The target is the ribonuclease P protein component from Gammaproteobacteria.

Target sequence: MSLVRSYLFRPEQRIRNSAGFQVVFDSTLCKVAVPQYLVLIRANTESKARIGFVIARKKVRFAVERNRIKRVVKNSFRLHQYDLPAVDVVFIARQGLGDLANVDLGKALEKTWQQLNRRYHAALKATHENPASDTHSRLPIRP

Starting binder sequence: DEEAFEDRMEAAGLRVIDSFGGRVTAEIHNVEDDDGDLFAFPIVADAETGEFIDGYAMPTSAEMTDAQIRAHADDFKAYLKRRLAER

Computed backbone of the complex, before any changes:
């Protein structure tokens, strides 16, 4: 039989430290903002997509709801991880996220992956056509 | 815990930084992850659209001193002021 894709979510696919989050913030290739959340992506040089969560208590007050949201987002991510080349993803909660039912969050995420896919390919095309356009980066934040 | 960490961040002066006439939101997202690790993420976004502008993933450690936290906060404030002045 041909190679079989794994749609499992592996522990290594979690961004777990500040450096991992910072590279996404510094090198965001594409982003999608909706009223309830932000999603940022950057291209990574790994063989697997990774995801990190920024779900602050001030945005989603109850731990049970933060865990529910992580579960829905992780499930959507693992099923869509091959829709793009390997990317690092950061999911950021906004006000009202805890009020979304699972089906509505799932629908929003489906649209978000589609938008990210379109923007990712557009961003790569612009980079190939204008490679010098990224010569001025912002100053890094350093201790 | 998350509340204690947030209090230390406020004492270091790292909180909502000037909205610059309502053009941006600048908020600190204090997060405790599943492993109990603490993060502070200053995030700047467009006030109207919510589009991400910038963010800072403050290094997390239970052993960070208040002076280290303040140094990160000062660096971020200086960076944000320069970034917004360039517009």
């Amino acid at each position: 039989m041909s190679l079989v894709r794994s749609y499992l979510f592996r522990p290594e696919q979690r961004i777990r430290n500040s450096a991992g989050f910072q590279v996404v913030f510094d090198s965001t290739l594409c982003k999608v903002a909706v009223p309830q959340y932000l999603v940022l992506i950057r291209a990574n040089t790994e063989s697997k997509a990774r995801i990190g969560f920024v779900i602050a208590r001030k945005k989603v007050r109850f731990a049970v709801e933060r865990n529910r949201i992580k579960r829905v987002v992780k499930n959507s991510f693992r099923l869509h991880q091959y829709d793009l080349p390997a990317v690092d993803v950061v999911f950021i909660a906004r006000q009202g996220l805890g009020d979304l039912a699972n089906v509505d969050l799932g629908k929003a995420l489906e649209k978000t992956w589609q938008q990210l896919n379109r923007r990712y390919h557009a961003a790569l095309k612009a980079t190939h056509e204008n490679p010098a356009s990224d010569t001025h980066s912002r100053l890094p934040i350093r201790p | 815990d998350e509340e204690a960490f947030e209090d230390r961040m406020e004492a270091a002066g790292l909180r909502v930084i000037d909205s610059f006439g309502g053009r941006v939101t600048a908020e600190i997202h204090n997060v405790e992850d599943d492993d109990g690790d603490l993060f502070a993420f200053p995030i700047v976004a467009d006030a109207e659209t919510g589009e991400f502008i910038d963010g800072y993933a403050m290094p997390t450690s239970a052993e960070m001193t208040d002076a280290q936290i303040r140094a990160h906060a000062d660096d971020f404030k200086a960076y944000l002021k320069r970034r917004l002045a360039e517009r």

All structures and binding effects described here are computed predictions, and none is an experimental measurement.

## Round 1: position 83

Changing R to E at position 83 leaves predicted binding about the same. In the binder's second helix, the arginine only grazes target R138, and the glutamate only grazes target L139, so the charge here seems to matter little. Binder E6 loses its salt bridge to target K58 without evident cost. The starting sequence remains the working design.

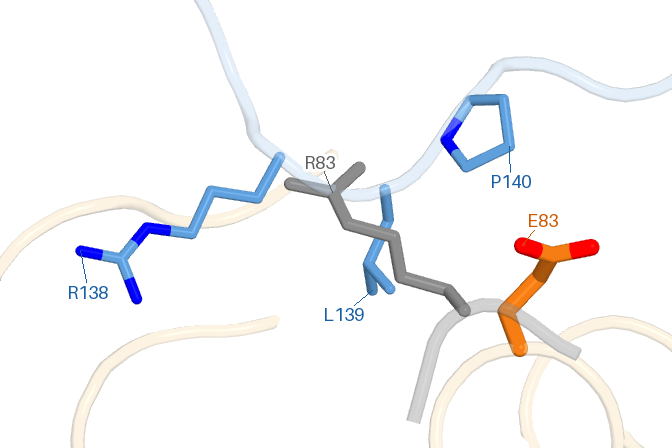
R to E at position 83, with the old side chain in gray, the new one in orange and target R138, L139 and P140 in blue. Each close-up shows one of several predicted models, with close polar atoms joined by dashes; the discussion ignores those that don't recur across predictions.

## Round 2: positions 27 and 59

With E to R at position 27 and P to G at position 59, predicted binding is far weaker. The variant cannot be placed reliably on the target, so only the old contacts offer clues. E27, on the binder's first strand, forms a salt bridge with target K59, which an arginine would probably repel. Binder P59 hardly meets target S18, though glycine could loosen the third strand. Either substitution might be responsible, and both are dropped.

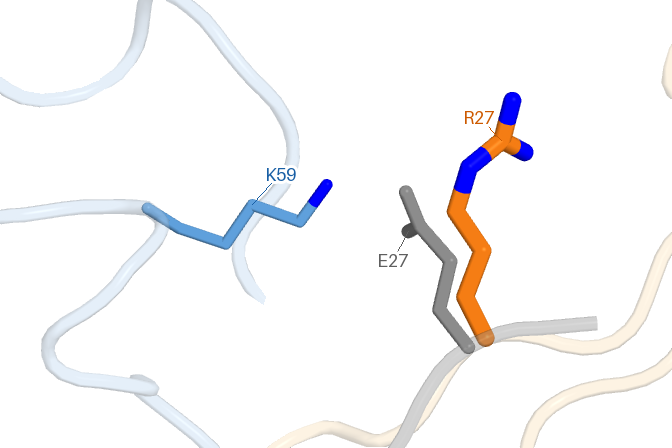
E to R at position 27, shown with target K59.

## Round 3: position 2

Predicted binding is stronger after E to L at position 2. Both side chains rest against target R57 from the binder's first helix, and leucine may better suit the hydrocarbon stretch of that arginine. Binder E6 now also lies against R57, giving up its salt bridge to target K58. Binder N30 gains a backbone-to-backbone hydrogen bond with the same arginine, and binder D33 pairs with target R14. L2 enters the working design.

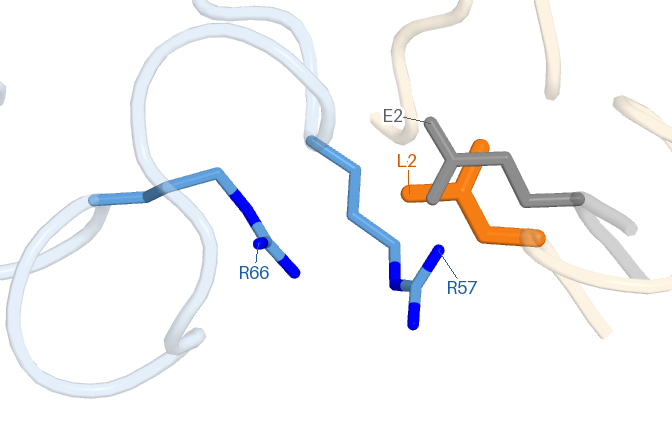
E to L at position 2, with target R57 and R66.

## Round 4: positions 27 and 79

Combining E to Y at position 27 with Y to L at position 79 makes predicted binding weaker. Tyrosine at 27 forfeits the salt bridge to target K59 and finds no lasting replacement, and binder D33 loses its link to target R14. Position 79, in the second helix, has no stable contact before or after. The missing charge at 27 is therefore the likelier cause, though it is not tested alone. Neither substitution is kept.

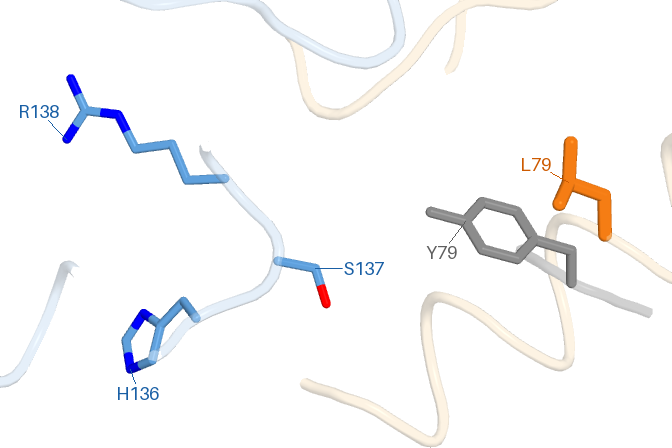
Y to L at position 79, with target H136, S137 and R138.

## Round 5: positions 16 and 57

V to L at position 16 plus A to L at position 57 gives much weaker predicted binding, and the pair is discarded. No dependable bound arrangement emerges. In the working design, loop residue V16 makes no regular contact, whereas A57 on the third strand nestles against target S18 and Q22, with a backbone hydrogen bond to Q22. Leucine plausibly needs more room than this close approach allows.

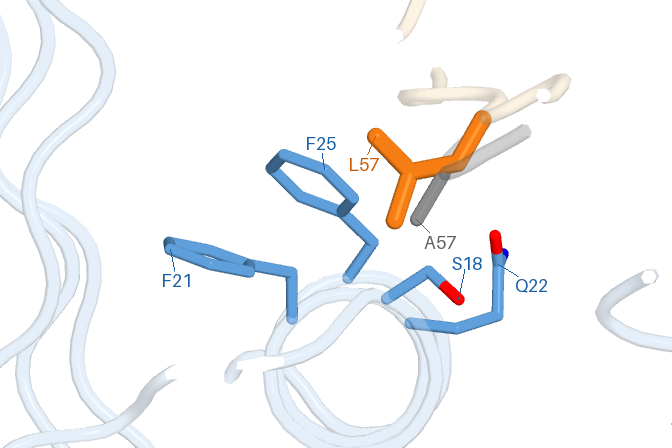
A to L at position 57, with target S18, F21, Q22 and F25.

## Round 6: positions 16 and 34

This round pairs V to D at position 16 with D to E at position 34, and predicted binding is stronger. Binder D16 forms a salt bridge with target K58, a residue that binder E27 now also touches. In another binder loop, the longer E34 keeps the salt bridge to target K74 and trades target K70 for R14, which it also leans against. An extra acid seems well suited to this basic surface, although this round cannot divide the credit. Both substitutions join the working design.

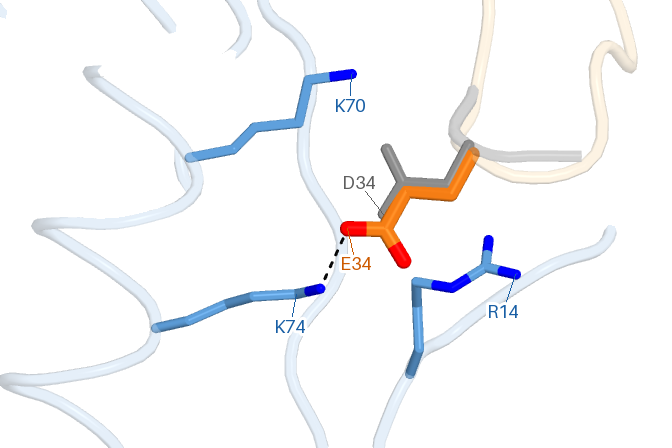
D to E at position 34, with target R14, K70 and K74.

## Round 7: position 34

Going back from E to D at position 34 makes no appreciable difference to predicted binding. Aspartate pairs with target K70 and K74 in place of R14 and K74, so either acid finds partners in this cluster. That suggests binder D16 supplies most of the gain in round 6. The working design keeps E34.

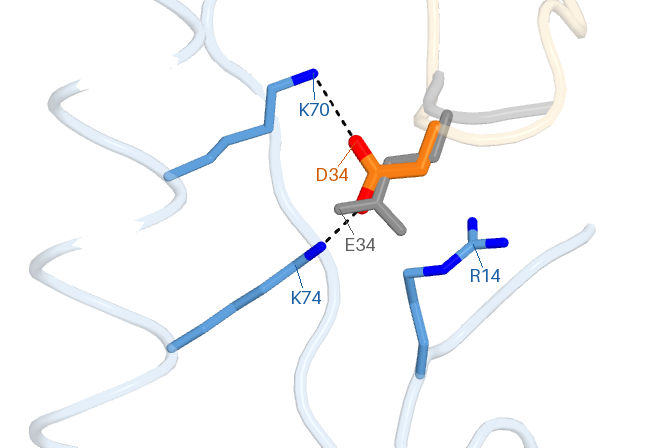
E to D at position 34, with target R14, K70 and K74.

## Round 8: position 70

Predicted binding holds steady with R to Q at position 70. Neither side chain makes a lasting contact from this spot in the binder's second helix, which probably explains why removing the charge does so little. R70 stays.

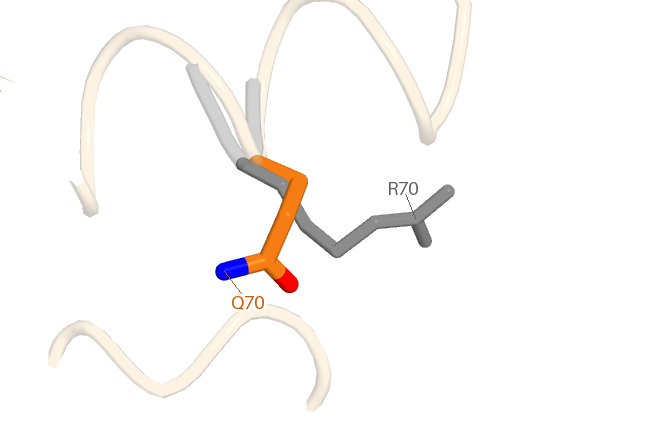
R to Q at position 70, with no target residue near enough to draw.

## Round 9: position 78

A to M at position 78 leaves predicted binding essentially unchanged. Methionine offers more hydrophobic surface on the second helix, but like alanine it finds no consistent partner on the target. The working design retains A78.

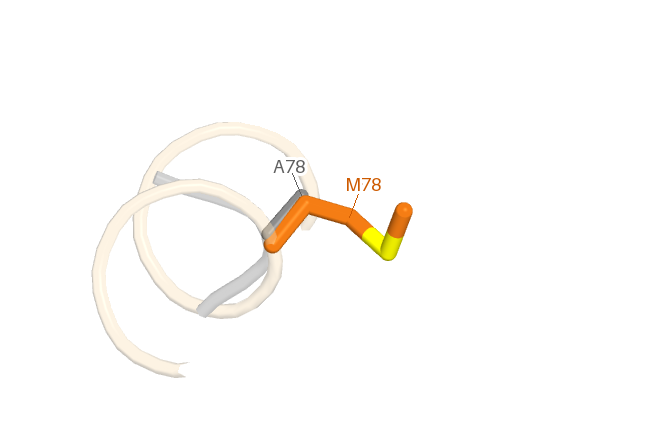
A to M at position 78, with no target residue within drawing range.

## Round 10: position 79

After Y to F at position 79, predicted binding is much as before. The ring has no stable target contact with or without its hydroxyl. Elsewhere, binder R83 settles against target R138 and binder E6 slips off target R57, with no clear net effect. The substitution is not adopted.

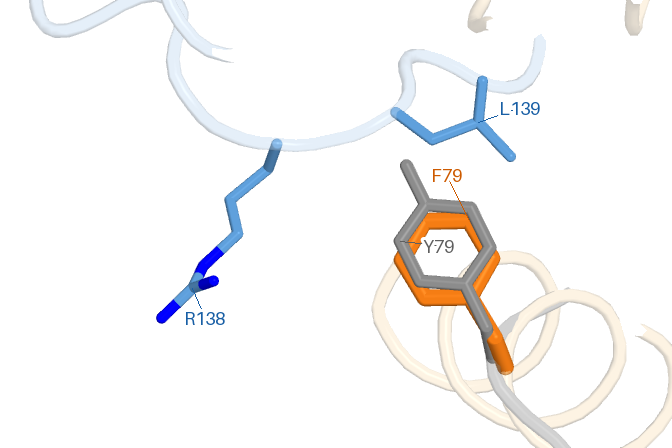
Y to F at position 79, with target R138 and L139.

## Round 11: positions 30 and 57

Together, N to Y at position 30 and A to Y at position 57 make predicted binding far weaker. Position 30, on the first strand, only brushes target A56 and R57 in either form. Tyrosine at binder position 57 keeps the backbone hydrogen bond and the contact with target S18, but loses alanine's fit against target Q22 and F25. Binder E6, D33 and F39 also lose contacts, as though the large ring disturbs the seating of the whole binder. Both substitutions are left behind.

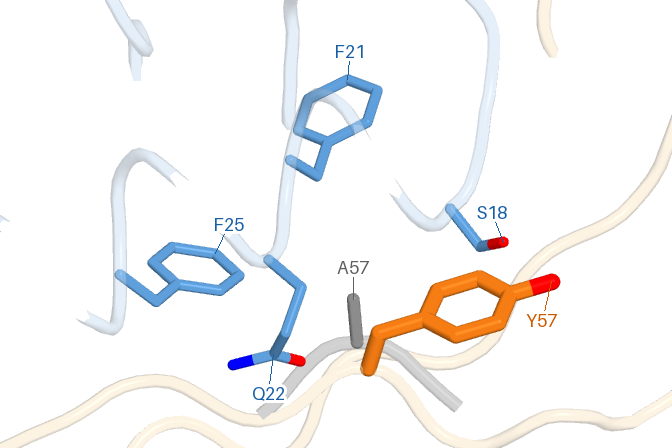
A to Y at position 57, with target S18, F21, Q22 and F25.

## Round 12: positions 16 and 79

D to E at position 16, made with Y to F at position 79, yields much weaker predicted binding. The salt bridge from binder D16 to target K58 dwindles to a glancing contact, and binder E27 comes away from K58 too. Binder F79 now lies against target R138, L139 and P140. Because F79 alone is neutral in round 10, the longer acid at 16 is the main suspect, alone or in combination. The working design is unchanged.

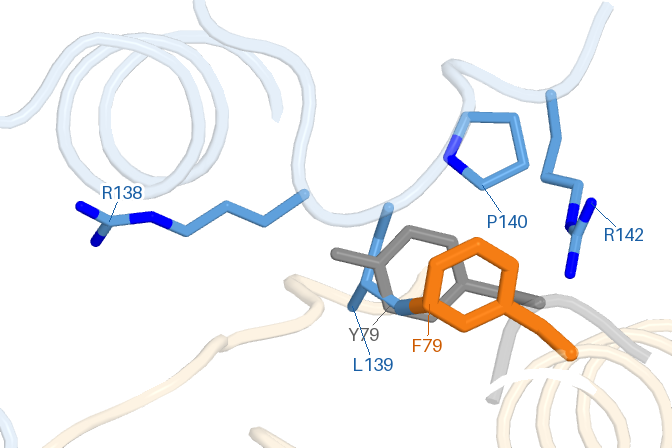
Y to F at position 79, with target R138, L139, P140 and R142.

## Round 13: positions 57 and 86

With A to H at position 57 and E to L at position 86, predicted binding becomes far weaker. Histidine still meets target S18 and Q22 but loses F25, while binder E6 and D33 lose their holds on target R57 and R14. L86, in the second helix, gains a contact with target R142 that glutamate lacks. Leucine, tyrosine and histidine at binder position 57 all accompany large losses, which suggests a size limit, although each comes with a second substitution. This pair is dropped.

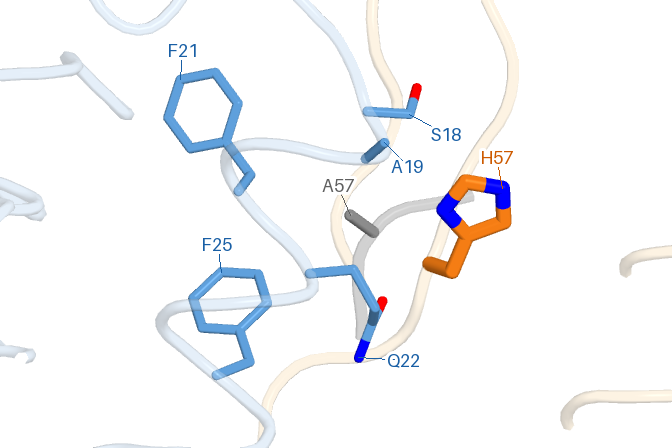
A to H at position 57, with target S18, A19, F21, Q22 and F25.

## Round 14: positions 54 and 75

D to T at position 54 and D to S at position 75 leave predicted binding roughly level. Position 54, on the third strand, skims target F25 either way, and position 75, in the second helix, has no regular partner. Both acids appear dispensable. A new hydrogen bond from binder Y79 to target D26 brings no clear benefit, and neither substitution is carried forward.

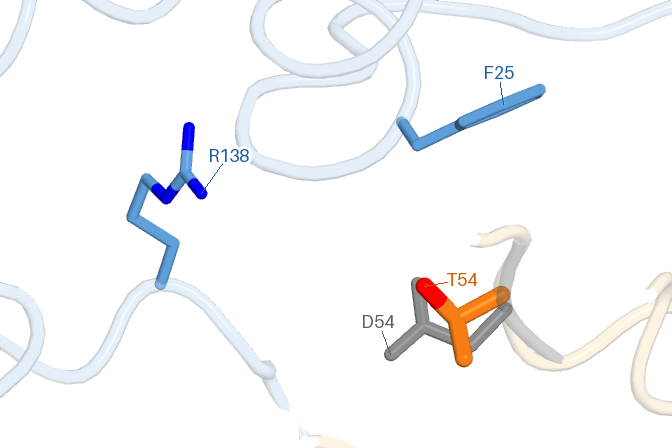
D to T at position 54, with target F25 and R138.

## Round 15: positions 34 and 59

When E to D at position 34 is combined with P to K at position 59, predicted binding is stronger. Binder D34 pairs with target R14 and K70, where glutamate pairs with R14 and K74. The binder also shifts: its D7 and E10 replace D16 as salt bridge partners of target K58, and its E51 comes to rest on target K31. Binder E3 and E27 lose their packing against target R57 and K58, respectively.

Since D34 alone is neutral in round 7, the new lysine probably matters, by itself or together with D34. Like the proline, it only grazes target S18, so its own contacts do not explain the gain. Both substitutions enter the working design.

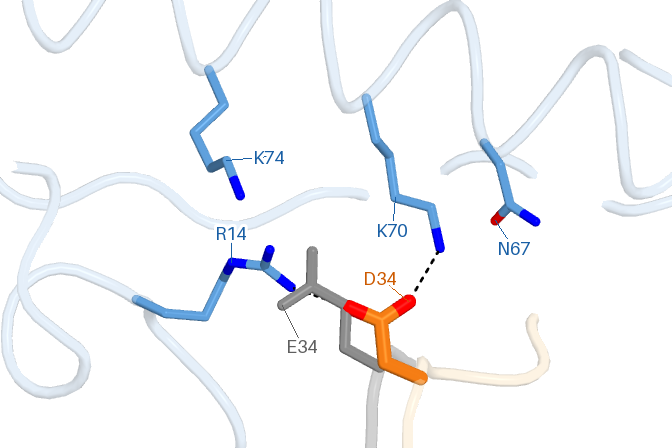
E to D at position 34, with target R14, N67, K70 and K74.

## Round 16: positions 56 and 59

Y to F at position 56 with K to S at position 59 leads to much weaker predicted binding. These third-strand positions make only marginal contacts before and after, 56 with target Q22 and F25 and 59 with target S18, so the effect looks indirect. The binder moves, losing the links from its D7, N30 and F52 to target K58, R57 and L38, respectively. F52 picks up target F25, but binder D54 ends up near the like-charged target D26. Neither substitution can be singled out, and neither is kept.

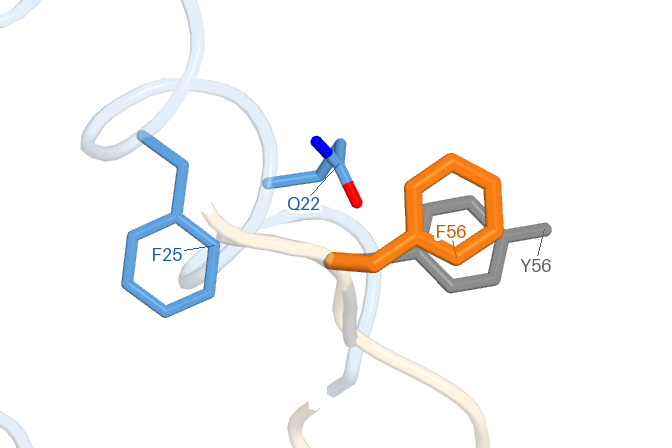
Y to F at position 56, with target Q22 and F25.

## Round 17: positions 6 and 27

For E to D at position 6 plus E to A at position 27, predicted binding is weaker. The shorter acid in the first helix preserves both the packing and the salt bridge with target R57, whereas alanine at 27 cannot pair with target K59. The binder repositions, and its E3 engages target R57 and R66, but its D7 and E10 release target K58 and its I43 leaves target F25. Removing E27 is the likelier cause, in line with rounds 2 and 4. The working design stands.

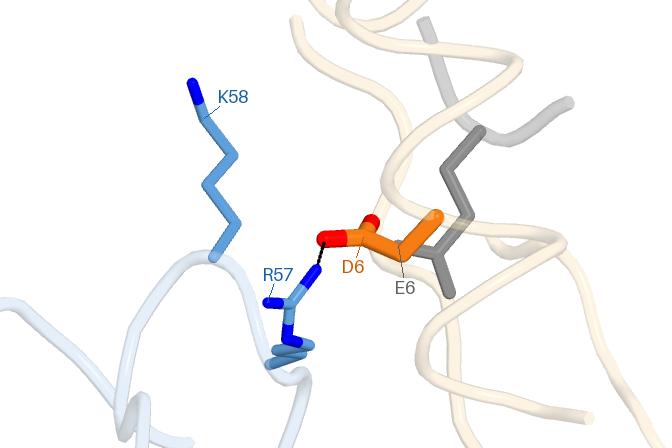
E to D at position 6, with target R57 and K58.

## Round 18: position 43

I to P at position 43 makes predicted binding far weaker, leaving no trustworthy model of the complex. Isoleucine on the binder's second strand presses against target F25. Proline has less hydrophobic reach and lacks the backbone NH used in strand pairing, so it may damage the sheet as well as the contact. I43 stays.

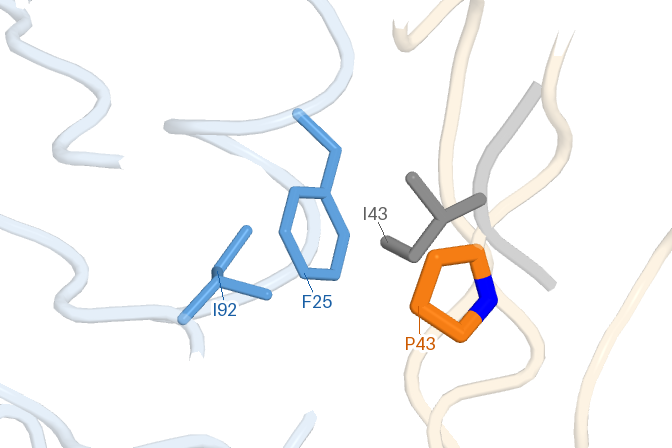
I to P at position 43, with target F25 and I92.

## What the predictions favor

The best design overall is the one from round 15, with far stronger predicted binding than the start. It carries E to L at position 2, V to D at position 16 and P to K at position 59, while position 34 is back to aspartate.

Its sequence: DLEAFEDRMEAAGLRDIDSFGGRVTAEIHNVEDDDGDLFAFPIVADAETGEFIDGYAMKTSAEMTDAQIRAHADDFKAYLKRRLAER

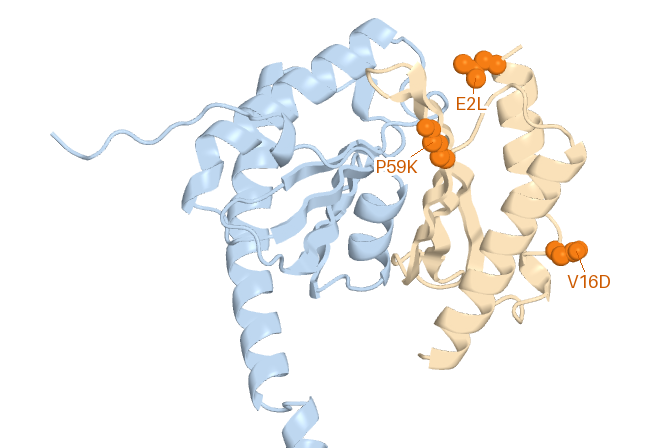
The whole final complex, with the target in pale blue, the binder in pale orange and side chains that differ from the start as orange spheres.

The predictions favor a sheet that presents hydrophobic and aromatic side chains. Binder H29 and V31 cover target V54 and A56, binder F41 and I43 meet target F25, and binder loop residue F52 reaches target L38 and L40. Of these, only position 43 is varied, so the others' roles rest on modelled contacts. The third strand approaches closely enough for backbone hydrogen bonds from binder G55 and A57 to target Q22, and position 57 appears to need a small side chain.

Around this core, the predictions favor acids facing the target's basic residues. Binder E6 pairs with target R57, D7 and E10 with target K58, E27 with target K59, D34 with target R14 and K70, D35 with target R16, and E51 with target K31. Either acid serves at binder position 34, while aspartate seems preferable at 16, although its salt bridge is absent from the best design. Leucine is favored at 2, and lysine at 59 appears to help indirectly.

The modelled results argue against bulk at binder position 57, loss of the acid at 27, proline at 43, and the pairing of F56 with S59. Substitutions confined to the second helix do little for predicted binding, though they precede the shift in round 15, and in the best design binder Y79 and R83 both reach target D26.